Scientist: The target is a DprA winged helix domain-containing protein from a Crocinitomicaceae bacterium, and the binder is a minibinder of 77 residues.
Target sequence: MRSTPAREEYTDAAKFFLDEWPGILKNWGFTKTAGRLHGLLLISPKPMSSDELVATAGASRGSISTQITALESAGLVERLKLLGQRQQLFVALRDGEAIQTALASHLARRAIEPIVQLDQSLSAITETNDLPWYLAIHNLGITFNGGGETRRMKGP
Starting binder, the first baseline: EGEEFQKEILQARTPQEAKKIILKFLIKILKAILDEVDDAAASPHHHHHHHHHHQVRKRLKKMLKALEKALEELEAQ

Structure prediction before any mutation:
């Protein structure tokens, strides 16, 4: 069991990642909860159980189950079934190219139809300036976030 | 494997380093999506959504430029 590091044990860079990653994935068609779970799993030193995710992310078991399924469907998270253990363990892909491929494929399948309709609406407001981080993330979210927290988008 | 995103984030010491790592990662993802869109548009099949592929490609290129500019500005700091 354990030990997922306490927040105080992470560097400021890791804390920044954990704080910002949920919003990035939300802008790509996941929920903030899914993004929080993915970020935690991604930098965790070992696989995490449902109980550890509940304790660390502060989300209900039902929400965690739903969001882990979405992450599995996108190819970002895998479930480990260990003999004799009641709780399943979860692990995120850690290879950067594998994560890039999974995210690119997920976004491409979800983005084509919504991007077309959204882009026509946003052509007049795509000026980006200043505050490079916020503007870069905001523009990314506008392009891919067709339904906010929606999981109802049919595949591509 | 070499380029694990996890390792880069854990090795970063400051939020500014994390921002750069995240931006570089997002740029690579957008390039991969753009390649997939370009591959679909290059198909000789008559796609009834050809103008939609052009609009998507144009938007993705705009976003890629914005991310690259943001990264360039952070690296100049």
């Amino acid at each position: 069991m354990r030990s997922t590091p306490a927040r105080e044990e992470y560097t400021d860079a890791a804390k920044f990642f954990l704080d910002e990653w949920p919003g990035i994935l939300k802008n790509w068609g996941f929920t903030k909860t899914a993004g929080r779970l993915h970020g935690l799993l991604l930098i965790s030193p070992k696989p995490m159980s449902s109980d550890e995710l509940v304790a660390t992310a502060g989300a209900s078991r039902g929400s965690i189950s739903t969001q882990i399924t979405a992450l599995e469907s996108a190819g970002l998270v895998e479930r480990l079934k260990l003999l004799g253990q009641r709780q399943q363990l979860f692990v995120a892909l850690r290879d950067g190219e594998a994560i890039q491929t999974a995210l690119a494929s997920h976004l491409a399948r979800r983005a084509i139809e919504p991007i077309v309709q959204l882009d026509q609406s946003l052509s007049a407001i795509t000026e980006t300036n200043d505050l490079p981080w916020y503007l870069a993330i905001h523009n990314l979210g506008i392009t891919f976030n067709g339904g906010g927290e929606t999981r109802r988008m049919k595949g591509p | 494997e070499g380029e694990e995103f996890q390792k880069e984030i854990l090795q970063a010491r400051t939020p500014q380093e994390a921002k750069k790592i995240i931006l570089k990662f997002l740029i690579k993802i957008l390039k991969a999506i753009l390649d997939e869109v370009d591959d679909a548009a290059a198909s000789p099949h008559h796609h009834h959504h050809h103008h939609h592929h052009h609009q998507v490609r144009k938007r993705l290129k705009k976003m890629l430029k914005a991310l690259e500019k943001a990264l360039e500005e952070l690296e100049a700091q």
Everything we say about contacts and outcomes is a structure prediction model's opinion of the interface; none of it is a laboratory measurement.

Scientist: First trial: what's Q to E at position 6 of the binder likely to do to binding?

Colleague: Likely diminish it, by the model's ranking, so the baseline stays. Q6 is on the binder's first helix, against the target's L42, I43 and R94, and its side chain hydrogen-bonds to the backbone of the target's S44. With E6 the model no longer places the interface with confidence. Perhaps a full negative charge suits the greasy L42 and I43 less than a neutral amide does, even with R94 nearby.

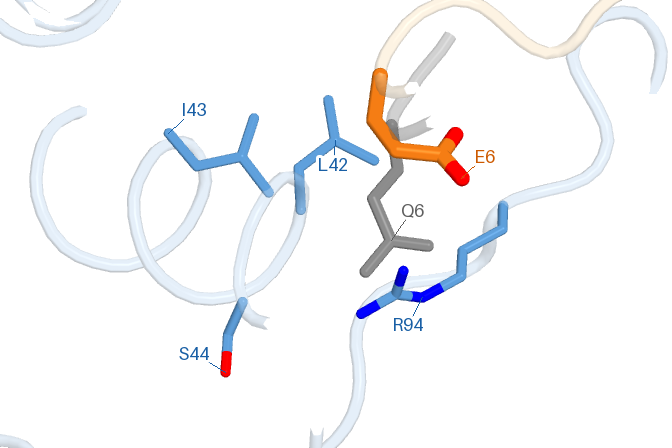
Q to E at position 6 of the binder, old side chain gray and new one orange, with the target's L42, I43, S44 and R94 in blue. These views use one predicted model apiece and draw its polar contacts as dashes; the description keeps to bonds found in a majority of the models.

Scientist: Next trial, on the third helix. In which direction does E to D at position 73 push binding?

Colleague: Nowhere; it stays put in the predictions, and so does the baseline. E73 only grazes the target's P132, and the shorter D73 has no lasting contact at all. The binder's R59 also loses its contact with the target's D119. The likely reason for the flat result is that E73 contributes little to begin with.

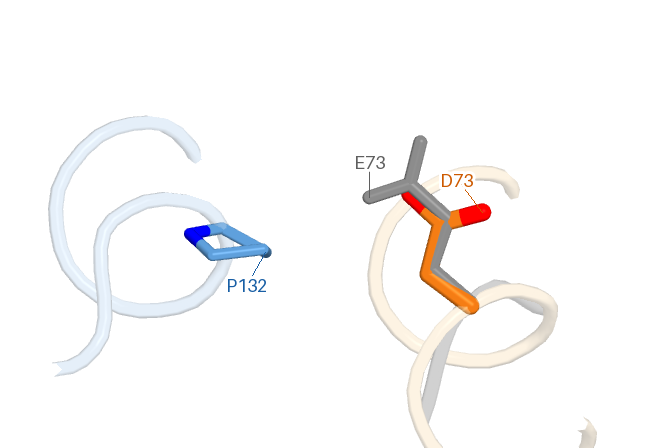
E to D at position 73 of the binder, with the target's P132.

Scientist: Predict the consequence of E to D at position 36, on the second helix, for target engagement.

Colleague: Probably no change in engagement, so the baseline holds. E36 lightly touches the target's A104, S105 and A108, while D36 reaches only A104, and lightly. The charge is the same and the side chain is one carbon shorter, so a small effect seems reasonable. Elsewhere, the binder's Q6 loses its contact with I43.

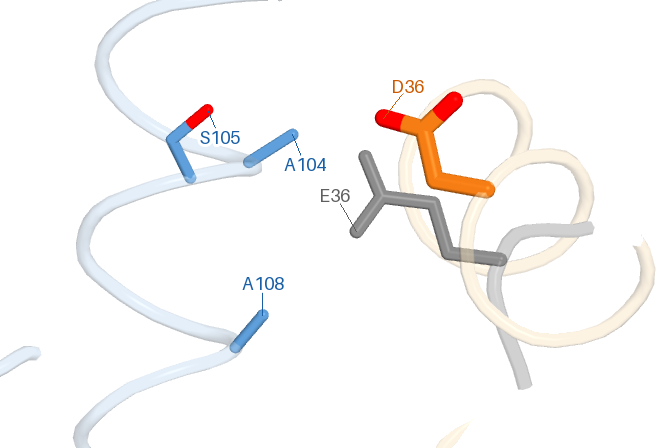
E to D at position 36 of the binder, with the target's A104, S105 and A108.

Scientist: Should I expect I to V at position 29, midway along the second helix, to leave binding to the target intact, or change it?

Colleague: Change it, for the better, according to the model; V29 joins the baseline. I29 packs against the target's W28, Q100, L103 and A104. V29 keeps the first three and gives up A104. Meanwhile the binder's F25 gains contact with L103, though I22 loses W133. Valine is still greasy but slightly smaller, which may let the neighbouring side chains settle better.

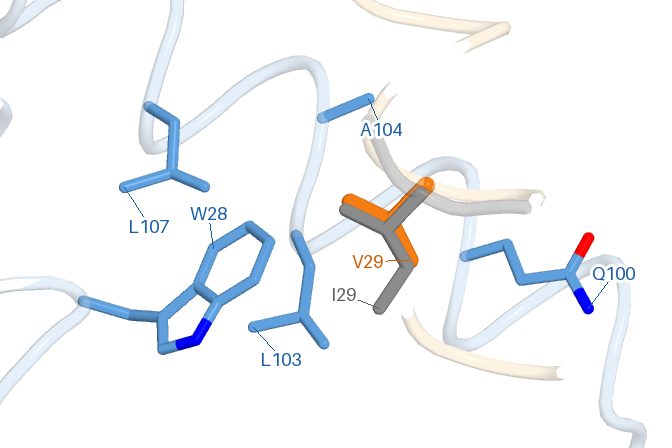
I to V at position 29 of the binder, with the target's W28, Q100, L103, A104 and L107.

Scientist: Now a trial with two mutations: K to E at position 19 on the second helix, and K to V at position 62 on the third. Is this variant a weaker or stronger partner for the target?

Colleague: Weaker, it appears, and by a wide margin in the predictions. The baseline stays. K19 lies against the target's F16, whereas K62 has no steady contact with the target. The model gives neither replacement a trustworthy placement. Reversing the charge at 19 is the more drastic change at the interface, but the pair was tried together, so the blame can't be assigned.

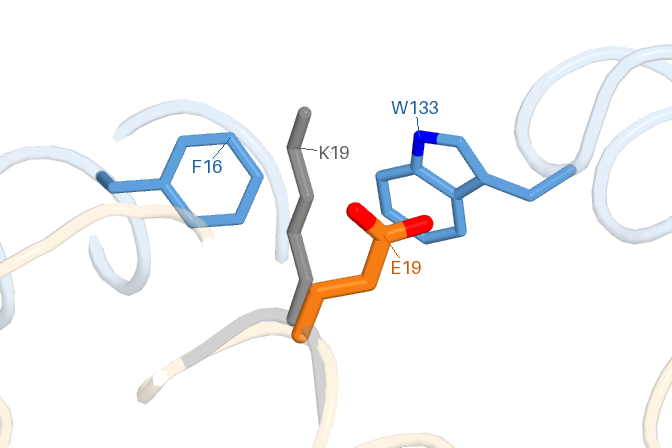
K to E at position 19, with the variant laid onto the earlier design's pose, and the target's F16 and W133.

Scientist: Is F to T at position 25, also on the second helix, harmful or helpful?

Colleague: Harmful, apparently, and severely so in the model's ranking; the baseline keeps F25. That phenylalanine packs against the target's W21, I99, Q100 and L103. T25 merely brushes Q100. A small, partly polar side chain probably can't replace a large aromatic one among those greasy residues. The binder's Q6 does gain a hydrogen bond to R94, but that doesn't rescue the prediction.

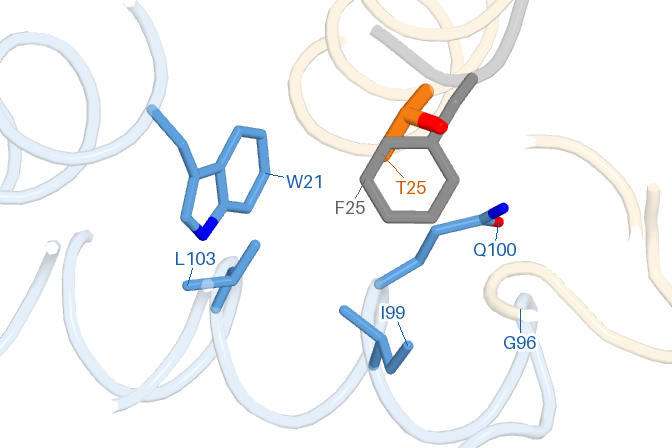
F to T at position 25 of the binder, with the target's W21, G96, I99, Q100 and L103.

Scientist: On the third helix, what's H to N at position 54 likely to do to binding?

Colleague: Likely nothing, as modelled, so the baseline is unchanged. Neither H54 nor N54 holds a steady contact with the target, which fits the outcome. A few contacts do appear elsewhere: the binder's I22 meets W133, and L30 and I33 both meet F144. They bring no predicted gain.

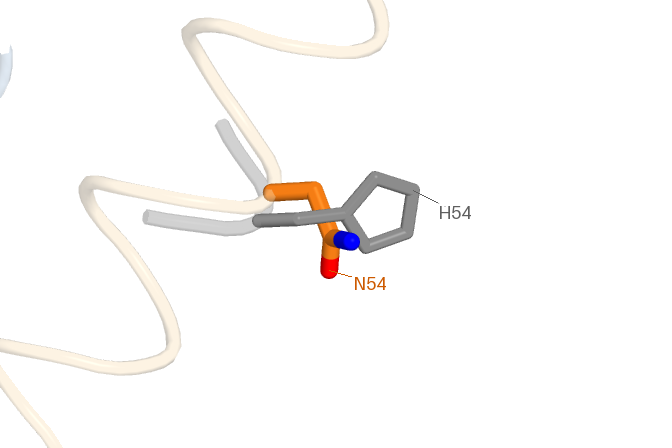
H to N at position 54 of the binder, where no target residue is close enough to be drawn.

Scientist: Back to the first helix. In which direction does I to F at position 9 push binding?

Colleague: Downward, and a long way, in the predictions. The baseline keeps I9, which packs against the target's F17. F9 is greasy too, yet the model can't settle on a pose for it. The added bulk may be more than the space beside F17 allows.

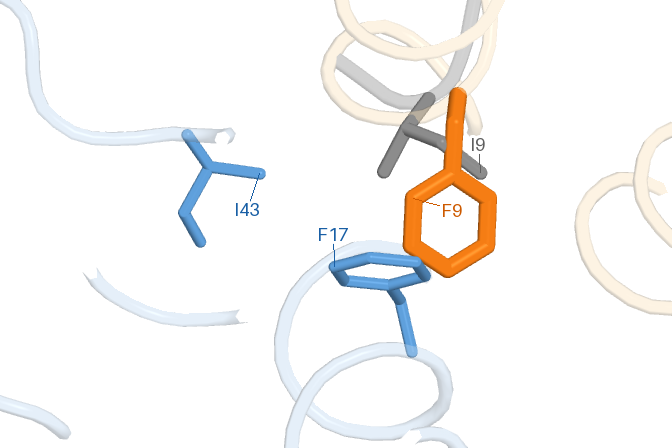
I to F at position 9, with the variant laid onto the earlier design's pose, and the target's F17 and I43.

Scientist: Another pair: E to P at position 4, in the loop before the first helix, and H to Y at position 53 on the third helix. Predict the consequence for target engagement.

Colleague: Probably stronger engagement, and both mutations enter the baseline. The listed contacts don't explain why. Residue 4 rests against the target's R94 before and after, and residue 53 against I112 before and after. The binder's A18 even loses F16. Tyrosine's aromatic ring may suit the greasy I112, but with two mutations together, neither can claim the gain.

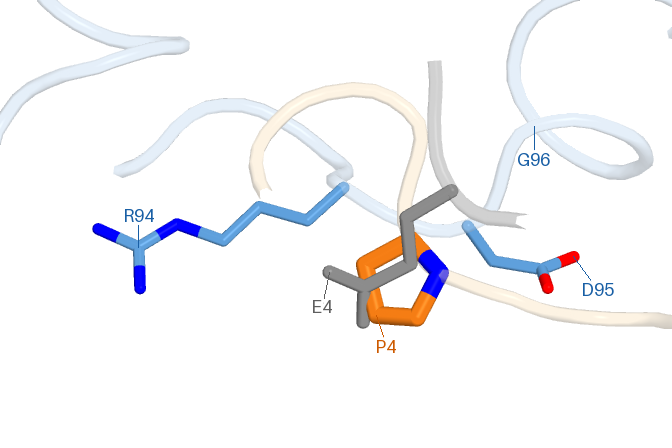
E to P at position 4 of the binder, with the target's R94, D95 and G96.

Scientist: Should I expect A to D at position 12, in the loop between the first two helices, to leave binding to the target intact, or change it?

Colleague: Change it, for the worse, and drastically by the model's estimate. The baseline keeps A12. The alanine makes only slight contact with the target's T11 and A13, but D12 leaves the model without a confident interface. One possible reason is that the spot is too close to the target for a larger side chain.

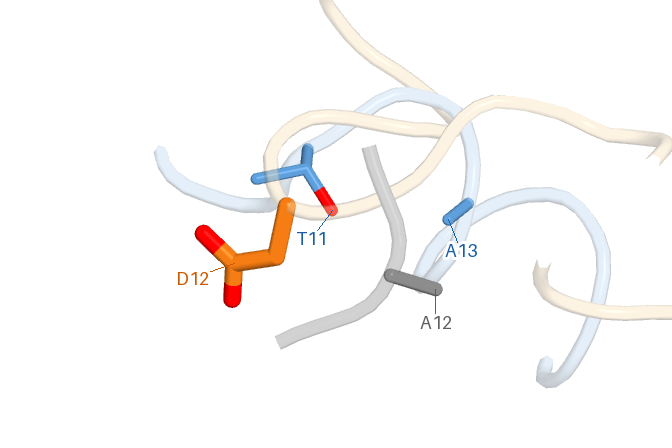
A to D at position 12, with the variant laid onto the earlier design's pose, and the target's T11 and A13.

Scientist: Same position, other chemistry. Is the A to F variant at position 12 a weaker or stronger partner for the target?

Colleague: Weaker, it appears, again by a large predicted margin, so A12 remains in the baseline. F12 actually gains contacts: it packs against A13, and its backbone hydrogen-bonds to T11. But the whole pose shifts, and the binder's F5 loses both F17 and W21. A charged and a greasy replacement both fail here, which points to size as the likelier problem.

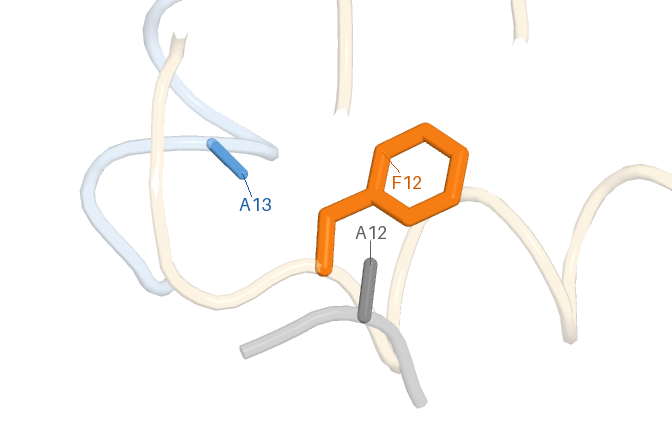
A to F at position 12 of the binder, with the target's A13.

Scientist: Is I to V at position 22, on the second helix, harmful or helpful?

Colleague: Harmful, apparently, and strongly so in the predictions; I22 stays in the baseline. I22 packs against the target's F16 and F17. V22 loses F16 and only skims F17, W21 and I24, while the pose shifts. The same swap is favored at position 29, so the difference is local: here the lost carbon probably leaves the two phenylalanines poorly filled.

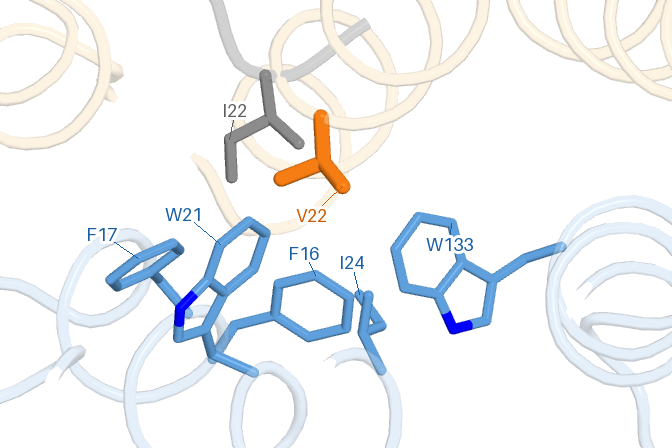
I to V at position 22 of the binder, with the target's F16, F17, W21, I24 and W133.

Scientist: Two mutations at the start of the binder: E to R at position 1 and F to A at position 5. What are they likely to do to binding?

Colleague: Likely diminish it, and greatly, as modelled. The baseline stands. E1 sits near the target's E97, a like-charge pairing that R1 would in principle relieve. F5 packs against F17, W21, L42 and I99, and its backbone hydrogen-bonds with that of R94. Neither new residue gets a confident placement. Losing the large aromatic side chain is the likelier cause, though the trial doesn't separate the two.

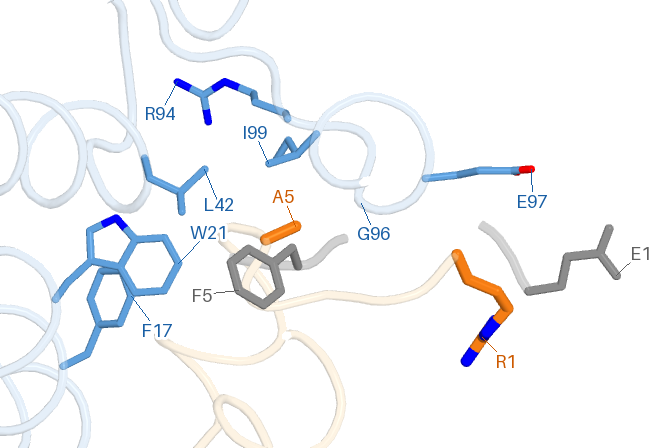
F to A at position 5 and E to R at position 1 of the binder, with the target's F17, W21, L42, R94, G96, E97 and I99.

Scientist: In which direction do T to V at position 14, in the loop before the second helix, and M to L at position 63, on the third helix, push binding?

Colleague: Downward, and far, in the model's view; the baseline is unchanged. T14 just grazes the target's A13, and M63 packs against L140. Both replacements look mild, and the contacts don't show why the model loses confidence in the pose. Nor can the two be told apart.

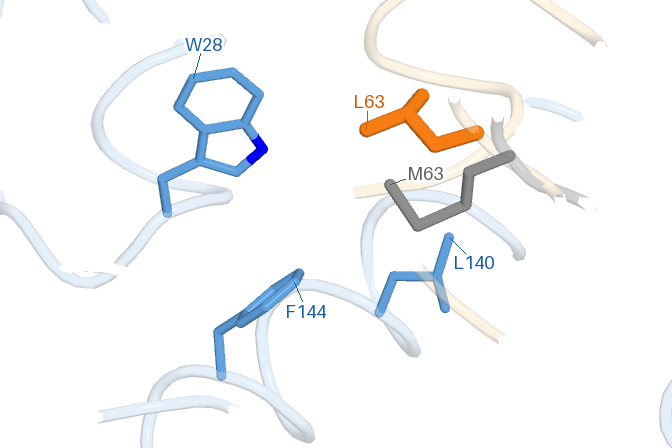
M to L at position 63, with the variant laid onto the earlier design's pose, and the target's W28, L140 and F144.

Scientist: Predict the consequence of I to A at position 33, further along the second helix, for target engagement.

Colleague: Probably stronger engagement, so A33 enters the baseline. I33 packs against the target's A104, L107 and A108, and A33 keeps only A104. The pose shifts: the binder's V29 regains A104 and V37 picks up A108. There are losses too, as P4 leaves R94 and F5 gives up its backbone hydrogen bond there. The smaller side chain may let its neighbours sit closer to the target.

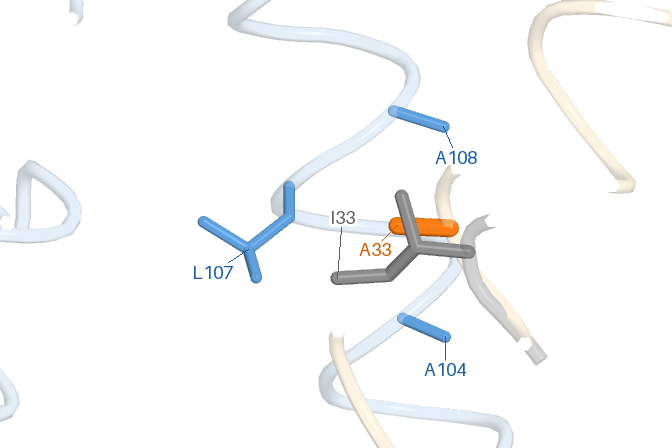
I to A at position 33 of the binder, with the target's A104, L107 and A108.

Scientist: And E to G at position 36 with H to F at position 52, on the second and third helices: should I expect them to leave binding to the target intact, or change it?

Colleague: Change it, for the worse, and heavily by prediction; the baseline keeps both residues. In this baseline E36 hydrogen-bonds to the target's S105 and packs against S105 and A108; G36 touches nothing steadily. H52's side chain hydrogen-bonds to the backbone of I112, while F52 packs against I115 instead. Both mutations remove a polar contact, a plausible reason, but their shares can't be separated.

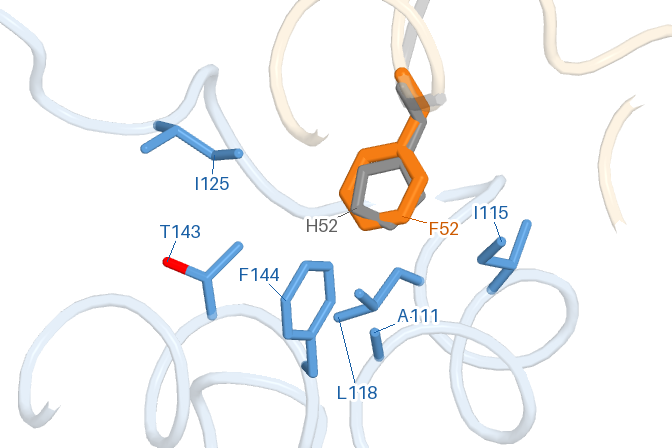
H to F at position 52, with the old binder laid onto the new pose, and the target's A111, I115, L118, I125, T143 and F144.

Scientist: So which design comes out on top?

Colleague: The baseline with P4, V29, A33 and Y53, which the model ranks far better than the starting design, with a confident predicted interface.
Final binder: EGEPFQKEILQARTPQEAKKIILKFLIKVLKAALDEVDDAAASPHHHHHHHHYHQVRKRLKKMLKALEKALEELEAQ

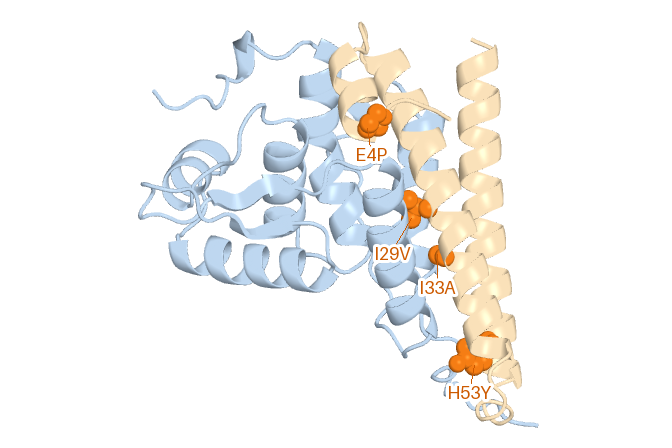
The whole final complex, target pale blue and binder pale orange, with the side chains that differ from the start as orange spheres.

Scientist: What does this target want from a binder, then?

Colleague: The predictions favor a greasy second helix, fitted position by position. F25 should stay large and aromatic among W21, I99, Q100 and L103, and I22 should keep its full size against F16 and F17. Further along, slimmer is better: valine at 29, alanine at 33. So neither "fill more" nor "trim more" works as a general rule.

Scientist: And around that helix?

Colleague: On the first helix, they favor isoleucine over phenylalanine at 9 and a neutral amide at 6. F5 probably matters as an aromatic anchor, though it was only tested alongside E1. Position 12 should stay small, since both larger residues fail.

Scientist: Which polar positions count?

Colleague: K19 is modelled in a salt bridge with the target's D130 in the final design, so a positive charge there looks sensible, and a negative one risky. E36 and H52 make hydrogen bonds worth keeping. Those cautions all rest on paired mutations, as do the warning about changing T14 or M63 and the support for P4 and Y53. Positions 54 and 73 appear tolerant of the one change tried at each, so effort is better spent on the greasy core.